# A nanobody against a Bacteroidota glyoxalase-family protein

A glutamine near the end of a helix was the landmark of this site, with side chains from the binder gathered all around it. It belonged to our target, a glyoxalase/bleomycin resistance protein/dioxygenase superfamily protein from Bacteroidota, and the binder was a nanobody. Every structure and every verdict on binding here came from prediction, and none was measured.

The target sequence: MLQLNHLSLSVPDVAATKAVFEEFFGFTCKTIKGDNVIAVLRGEGNQCVVLTTQKQTEAYPKDFHFGFIVKTQSEVDDTYQKLAQAGFAGEAPRKIRDSYGFYFHIPGNILTEVSCPL

The starting nanobody: QVQLVESGGGLVQAGGSLRLSCAASGFTFSEYFMYWYRQAPGKEREWVAAISDDGSLTRYADSVKGRFTISRDNAKNTVYLQMNSLKPEDTAVYYCNVLLRTRAGKYENYWGQGTQVTVSA

The predicted pose of the binder on its target:
């Protein structure tokens, strides 16, 4: 069964975005190339995220996003508090269809979601 | 054993500058984000700024953007807040803060005793 476990993101600030993935999403930086031009991050379950320096001012579509599904509402709330404390405050977690979660933007104005099933 | 000790507060006229310092001990300073908060009389404590463990990410409240700069020196276990173009509205007790993970997997905030900043008109 194929699993979606690899994502590549073009971002204006690789070092700042790497800090977000490491602190809030549990990734570990495996490789850095070209003085933070490229960062390769490893996460849980063979997840791989590659961050590359954006060379032009091209934004992702407004509704483009990725997300993390956690097990409990308490974990959603804890993640929200950490992000808010670091200045990524958005709307507080709420019920969204069959899940509980929230959205925020990481560096590069990329929409990101953290949620859990209800 | 976690200790955060703020210094550098004082009385300054509007338009002036101050540099706050926070000396940290009792945890591995270089592994954690550090934060500044402030509390004006009769108001709730409000977030001011954040800095990542290696300094590569900094974030600021809208009310202080462009005027305040957070920085850190991991060799000295110290976080700083450079405050420029101070306004009377910046008058508050400024607190250094760290969020640490406990053995139970929960996060707990640790606070210094604060340093008073008073900005006169």
């Amino acid at each position: 069964m194929l699993q979606l476990n690899h994502l590549s993101l073009s971002v204006p600030d690789v070092a700042a975005t790497k800090a977000v993935f490491e602190e809030f999403f549990g990734f570990t930086c495996k490789t850095i190339k070209g003085d933070n031009v490229i960062a390769v991050l490893r996460g849980e379950g063979n997840q791989c995220v590659v961050l590359t320096t954006q060379k032009q001012t091209e934004a992702y579509p407004k509704d483009f996003h990725f997300g993390f599904i956690v097990k409990t509402q308490s974990e959603v709330d804890d993640t929200y508090q950490k992000l808010a404390q670091a200045g990524f405050a958005g709307e507080a977690p709420r019920k969204i269809r069959d899940s509980y979660g929230f959205y925020f933007h990481i560096p590069g104005n990329i929409l990101t979601e953290v949620s859990c099933p209800l | 054993q976690v200790q955060l000790v703020e210094s550098g507060g004082g009385l300054v006229q509007a338009g002036g500058s101050l540099r706050l310092s926070c000396a940290a001990s009792g945890f591995t300073f270089s592994e954690y984000f550090m934060y500044w908060y402030r509390q004006a009389p009769g108001k709730e404590r409000e977030w001011v700024a954040a800095i990542s463990d290696d300094g590569s990410l900094t974030r600021y409240a809208d009310s202080v953007k462009g005027r305040f700069t957070i920085s850190r020196d991991n060799a000295k276990n110290t976080v700083y807040l450079q405050m420029n173009s101070l306004k009377p509205e910046d008058t508050a007790v400024y607190y250094c803060n760290v969020l640490l993970r406990t053995r139970a997997g929960k996060y707990e905030n640790y606070w210094g005793q604060g340093t008073q900043v008073t900005v006169s008109a």

Positions are numbered sequentially along each chain, not by an antibody scheme. In the starting model, that glutamine, target Q85, formed hydrogen bonds with N97 and N109 of the binder's CDR3, while binder L99 and Y107 lay against target K82. From CDR1, F33 rested on target E23, F24 and A86, and Y35 on Q85 and A86. CDR2 stretched from target A15 to the loop at G87 and F88, and framework residues Y37 and W47 also met Q85.

Each round mutated the best design so far, which I'll call the working design, and was judged against it.

## CDR2 and CDR1 along the helix from A15 to F24

The first round changed S to R at position 56, in CDR2, and the nanobody was predicted to bind worse. The serine had touched target A15 and hydrogen bonded to its backbone. Arginine still touched A15 but made no such bond. Either the missing bond or the added bulk and charge could have been responsible, and serine stayed.

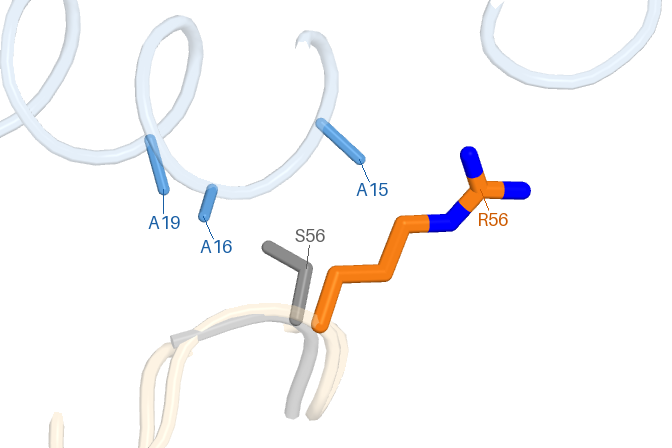
S to R at position 56 beside target A15, A16 and A19, with the old side chain in gray, the new one in orange and target residues in blue. These views use one predicted model apiece and draw its polar contacts as dashes; some don't hold up in repeat predictions, and the text doesn't count them.

Round two paired F to V at position 33, in CDR1, with D to L at position 54, in CDR2. The pair was predicted to be very harmful. The F33 ring had spanned target E23, F24 and A86, whereas D54 only grazed K18, and after the mutations the nanobody could not be placed reliably. Valine was plausibly too short to bridge the two target helices, but this round could not separate its effect from the leucine's.

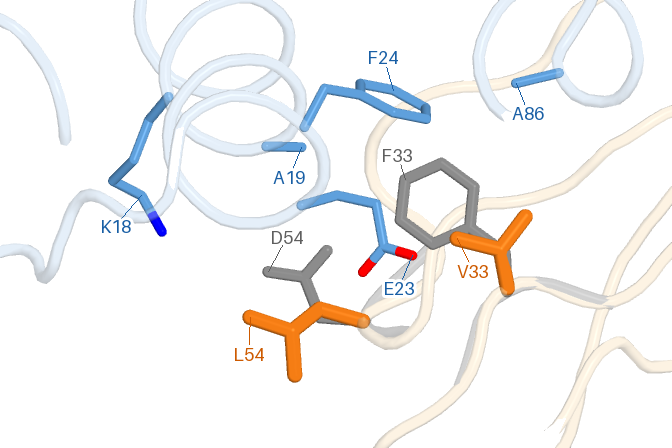
F to V at position 33 and D to L at position 54, overlaid on the earlier pose near target K18, A19, E23, F24 and A86.

With S to A at position 56, round three gave a design that was predicted to bind better. Alanine kept the contact with target A15 and had no hydroxyl to offer its backbone, so the serine's hydrogen bond was dispensable. A small methyl group may simply have suited a spot pressed against another alanine. This became the working design.

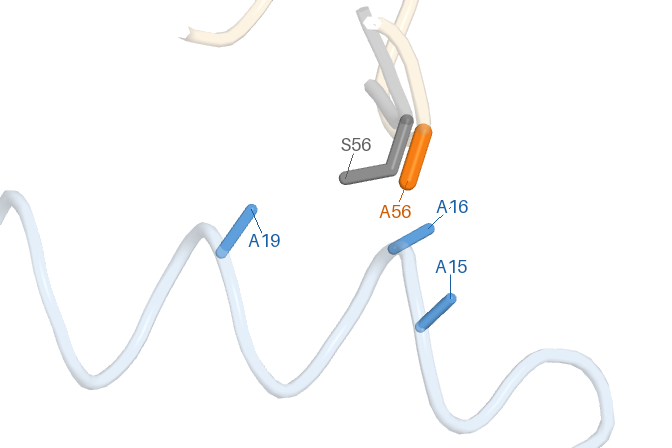
S to A at position 56, with target A15, A16 and A19.

## CDR1 and CDR3 around Q85 and A86

Round four combined F to S at position 33 with N to T at position 109, in CDR3, and predicted binding was far worse. The mutations removed both the ring lying on target E23, F24 and A86 and the amide bonded to Q85. No trustworthy model of the complex emerged, and either loss might have accounted for that.

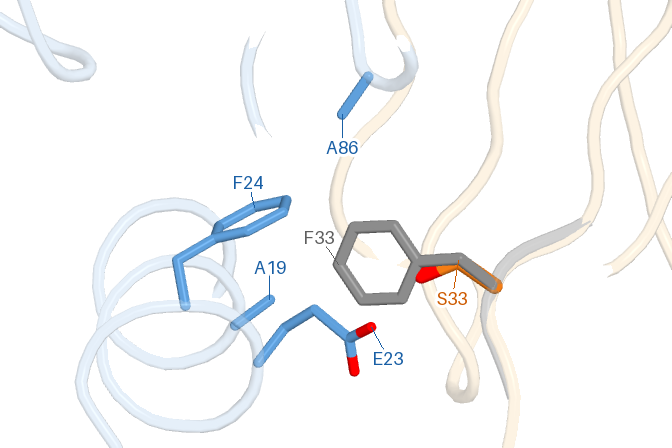
F to S at position 33, overlaid on the earlier pose with target A19, E23, F24 and A86.

Next came two CDR3 mutations, Y to W at position 107 and N to L at position 109, which together were predicted to do serious harm. Y107 had lain along target K82 and hydrogen bonded to it, and N109 had bonded to Q85. The variant had no dependable placement. Tryptophan lacks the tyrosine hydroxyl and leucine has no polar side-chain atoms, so lost polar pairing was a possible cause, though neither mutation was isolated.

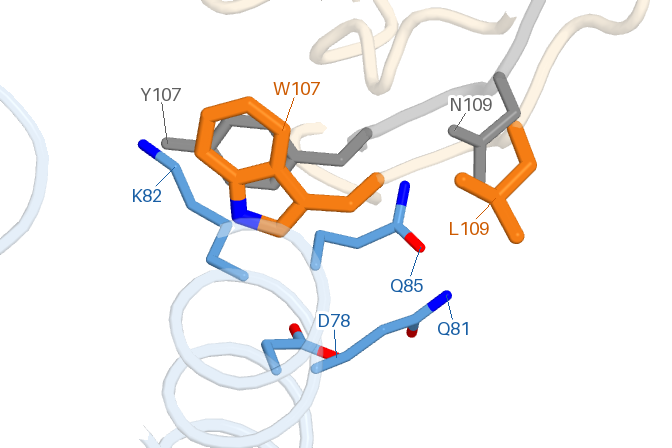
Y to W at position 107 and N to L at position 109, near target D78, Q81, K82 and Q85.

In round six, F to N at position 33 came alone and was predicted to be strongly harmful. With a small amide replacing the ring on target E23, F24 and A86, the prediction no longer settled on a binding mode. A change here was therefore sufficient by itself, probably because the patch needed a broad nonpolar surface over it.

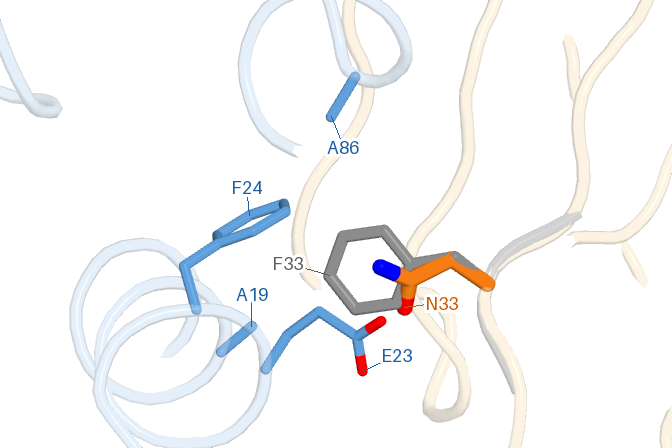
F to N at position 33, superimposed on the earlier pose beside target A19, E23, F24 and A86.

Round seven made N to T at position 109 on its own, and this variant was predicted to bind much worse. Asparagine had hydrogen bonded to target Q85, but threonine found no lasting partner. Across the interface, binder R59 also lost its packing against A86. Threonine is polar too, yet its shorter, branched side chain apparently could not reach as the amide had.

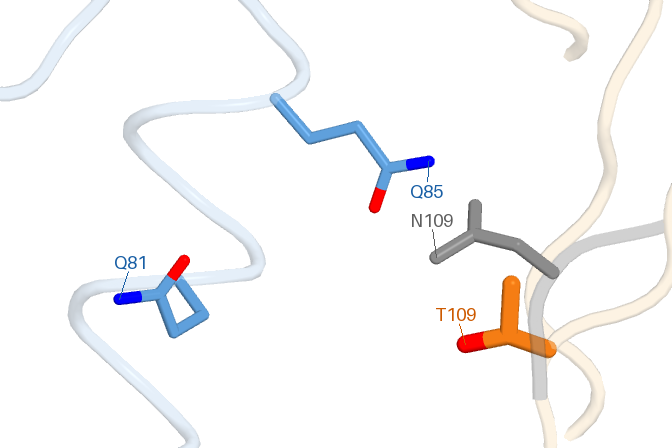
N to T at position 109, with target Q81 and Q85.

## The CDR2 rim and the base of CDR3

Round eight, D to N at position 53 in CDR2, was predicted to be helpful. Neither residue made a consistent contact with the target, so the contacts did not explain the gain. The mutation removed a negative charge while preserving shape, which might have eased repulsion from target E22 and E23. N53 joined A56 in the working design.

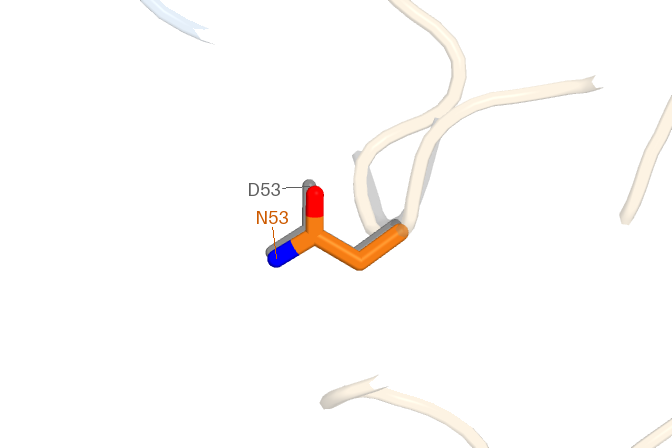
D to N at position 53, with no target residue near enough to be drawn.

When round nine changed N to E at position 97, at the base of CDR3, the design was predicted to bind far worse. The hydrogen bond to target Q85 dwindled to a glancing touch. Binder L99 lost its packing on Q85 and N109 lost its bond there, although Y35 gained a bond to target E23. An amide can both donate and accept hydrogen bonds, while a carboxylate only accepts, and the longer, charged side chain seemed to unsettle the whole cluster.

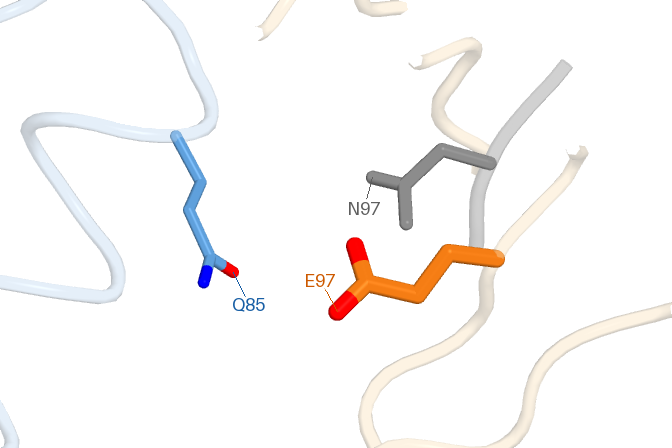
N to E at position 97, beside target Q85.

A to R at position 56 followed in round ten, and it was predicted to be very harmful. Arginine touched target A15 just as alanine had, but binder R59 no longer packed against A86. One reading is that making room for a long side chain nudged the rest of CDR2 out of place.

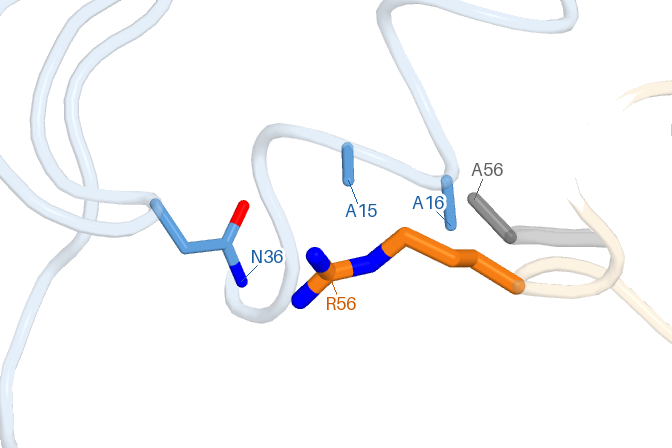
A to R at position 56, with target A15, A16 and N36.

## Along the helix from D78 to A86

Round eleven changed Y to V at position 107, in CDR3, and predicted binding was worse. The tyrosine's packing and hydrogen bond with target K82 gave way to a valine contact with D78, and framework Y37 came away from Q85. A tyrosine can lie along a lysine's carbon chain while bonding to its tip, a double service that valine presumably could not replace.

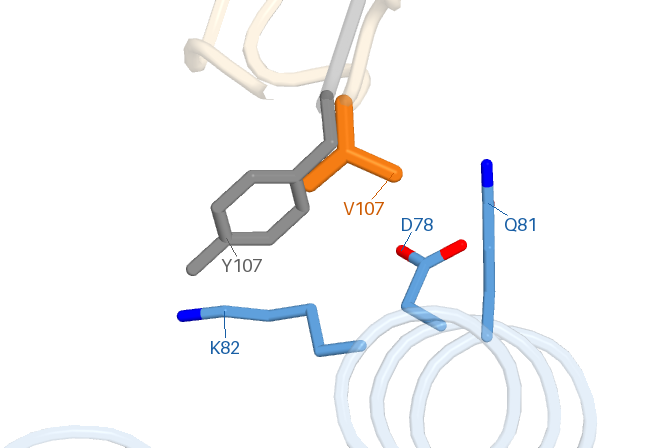
Y to V at position 107, near target D78, Q81 and K82.

The twelfth round, Y to N at position 35 in CDR1, left the nanobody predicted to bind much worse. Tyrosine had covered target Q85 and A86, and with asparagine there was no credible bound arrangement to inspect. The smaller residue probably left a gap in the middle of the interface.

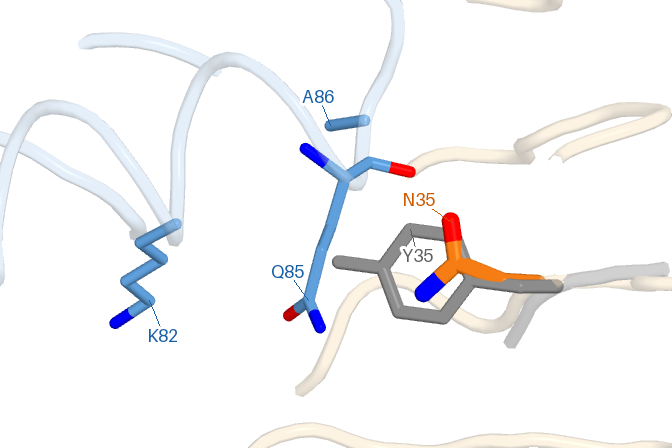
Y to N at position 35, with target K82, Q85 and A86.

In round thirteen, L to N at position 99, in CDR3, was predicted to be harmful. Leucine had rested on target K82 and Q85, while asparagine merely brushed K82. New hydrogen bonds appeared from binder Y35, Y37 and N53 to target E23, Q85 and E22, respectively. However, binder F33 lost its packing on A86, Y35 its packing on Q85, and N97 its bond to Q85. The new polar contacts apparently did not repay the loss of the original close fit.

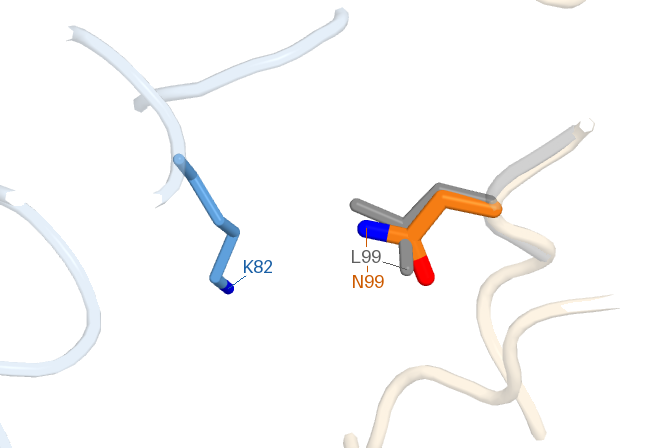
L to N at position 99 beside target K82, with the old binder overlaid on the new pose.

## The edges at A15 and S74

Round fourteen brought A to I at position 56, and the variant was predicted to bind far worse. Contact with target A15 survived, but binder W47 lost its packing on Q85, L57 left A16, and R59 lost its bond to the G87 backbone. Since isoleucine is nonpolar like alanine, size was the likelier problem, a reading that also fitted both arginine results.

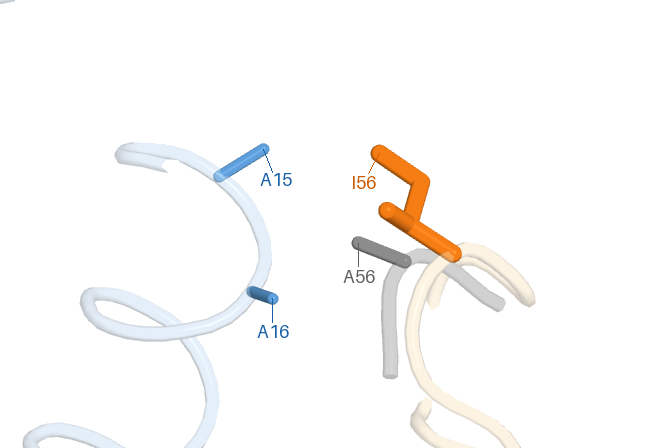
A to I at position 56, with target A15 and A16.

For K to L at position 106, in CDR3, the prediction in round fifteen was severe harm. In the working design this lysine had hydrogen bonded to target S74, and with leucine the complex could not be modelled with confidence. The mutation removed both that bonding group and a positive charge, and either might have mattered.

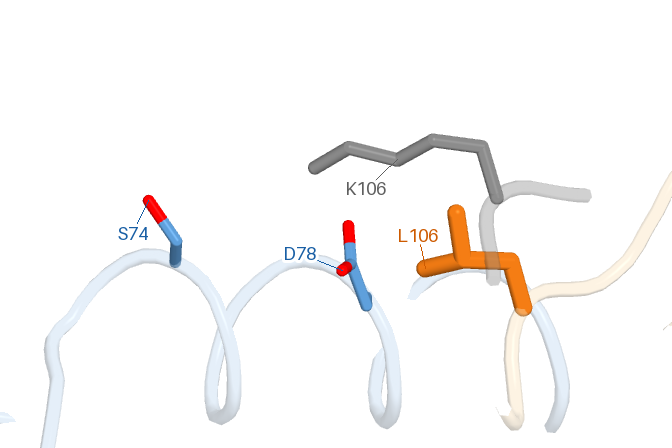
K to L at position 106, near target S74 and D78.

## The patch at F24 and A86

Round sixteen changed F to I at position 33, and predicted binding was much worse. The ring had by then been touching target A19 as well as E23, F24 and A86, and the isoleucine variant found no convincing position on the target. Hydrophobic character alone seemed insufficient without the reach and flat face of phenylalanine.

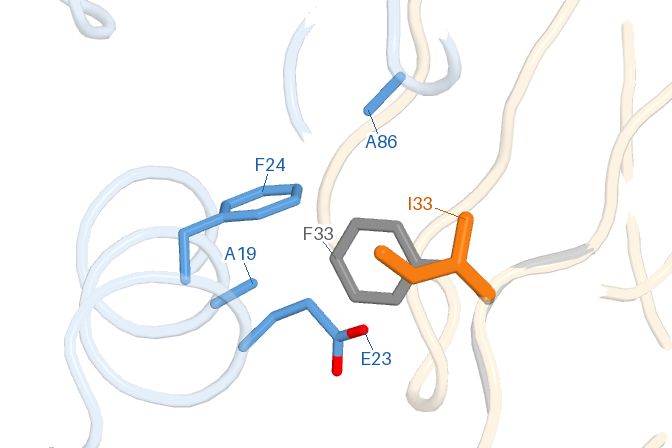
F to I at position 33, laid over the earlier pose with target A19, E23, F24 and A86.

In round seventeen, A to K at position 50, in CDR2, was predicted to be highly harmful. Alanine had sat directly against target A86, and lysine left the binding mode unresolved. There was probably neither room for a long side chain nor a partner for its charge.

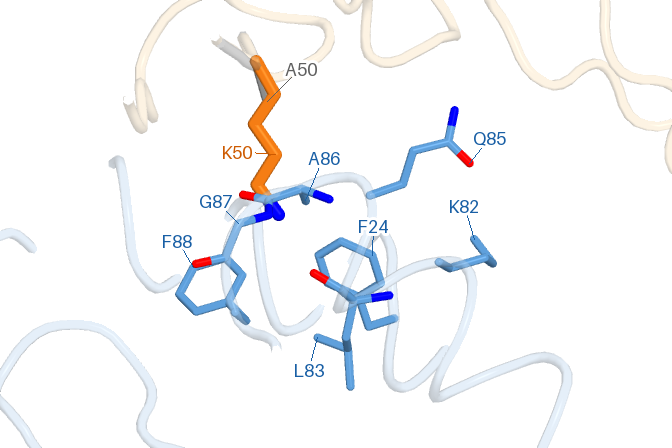
A to K at position 50, overlaid on the earlier pose among target F24, K82, L83, Q85, A86, G87 and F88.

## The flanks of CDR1 and CDR3

Round eighteen combined Y to N at position 32, in CDR1, with K to R at position 106, and the design was predicted to bind better. Position 32 had no stable target contact before or after, and arginine gave up the lysine's bond to S74 without finding another steady partner. Elsewhere, binder Y107 gained packing against target D78, while W47 lost it against A86.

These shifts did not clearly explain the gain, and neither mutation could be credited alone. The S74 bond was evidently not essential, so leucine's earlier failure at position 106 may have reflected lost charge or polarity. Both mutations were carried forward.

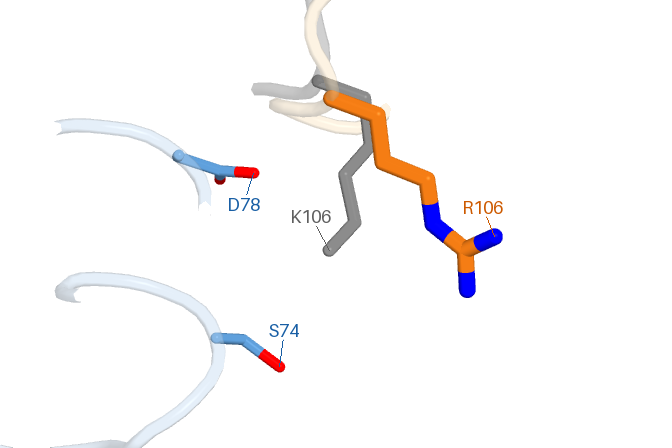
K to R at position 106, with target S74 and D78.

## The whole interface

That working design was the best overall, and it was predicted to bind far better than the starting nanobody. It carried Y to N at position 32, D to N at position 53, S to A at position 56 and K to R at position 106. Its interface was modelled with confidence, kept the original central residues, and included a salt bridge from binder D54 to target K18.

The final sequence: QVQLVESGGGLVQAGGSLRLSCAASGFTFSENFMYWYRQAPGKEREWVAAISNDGALTRYADSVKGRFTISRDNAKNTVYLQMNSLKPEDTAVYYCNVLLRTRAGRYENYWGQGTQVTVSA

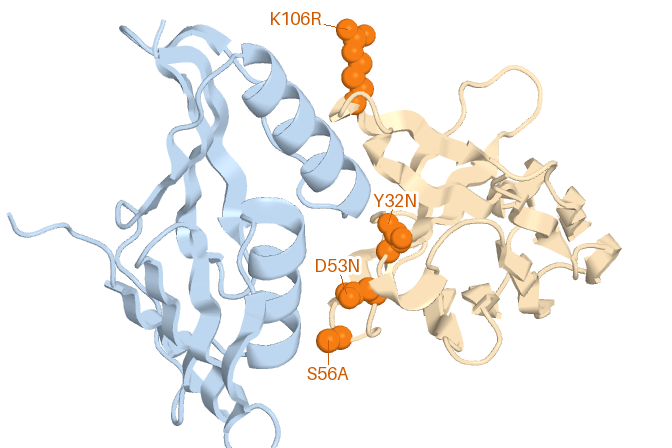
The whole final complex, with the target in pale blue, the binder in pale orange and the side chains that differ from the start as orange spheres.

So what did this target want from a binder? The predictions favored neutral amides at binder positions 97 and 109 to pair with target Q85, with leucine at 99 and tyrosine at 107 lying against K82. They favored aromatic rings at 33 and 35, the first bridging target E23, F24 and A86 and the second covering Q85 and A86. Binder W47, L57 and R59 held the loop at G87 and F88, though they were never varied.

Where the binder pressed against target alanines, at positions 50 and 56, the models preferred alanine in return. At the rim they favored neutral asparagine over aspartate at 53 and, less certainly, a positive residue at 106. The mutations to avoid, by these predictions, were those that shrank the aromatic rings, crowded the alanine positions, or disturbed the amides and leucine around Q85, even when new hydrogen bonds appeared elsewhere.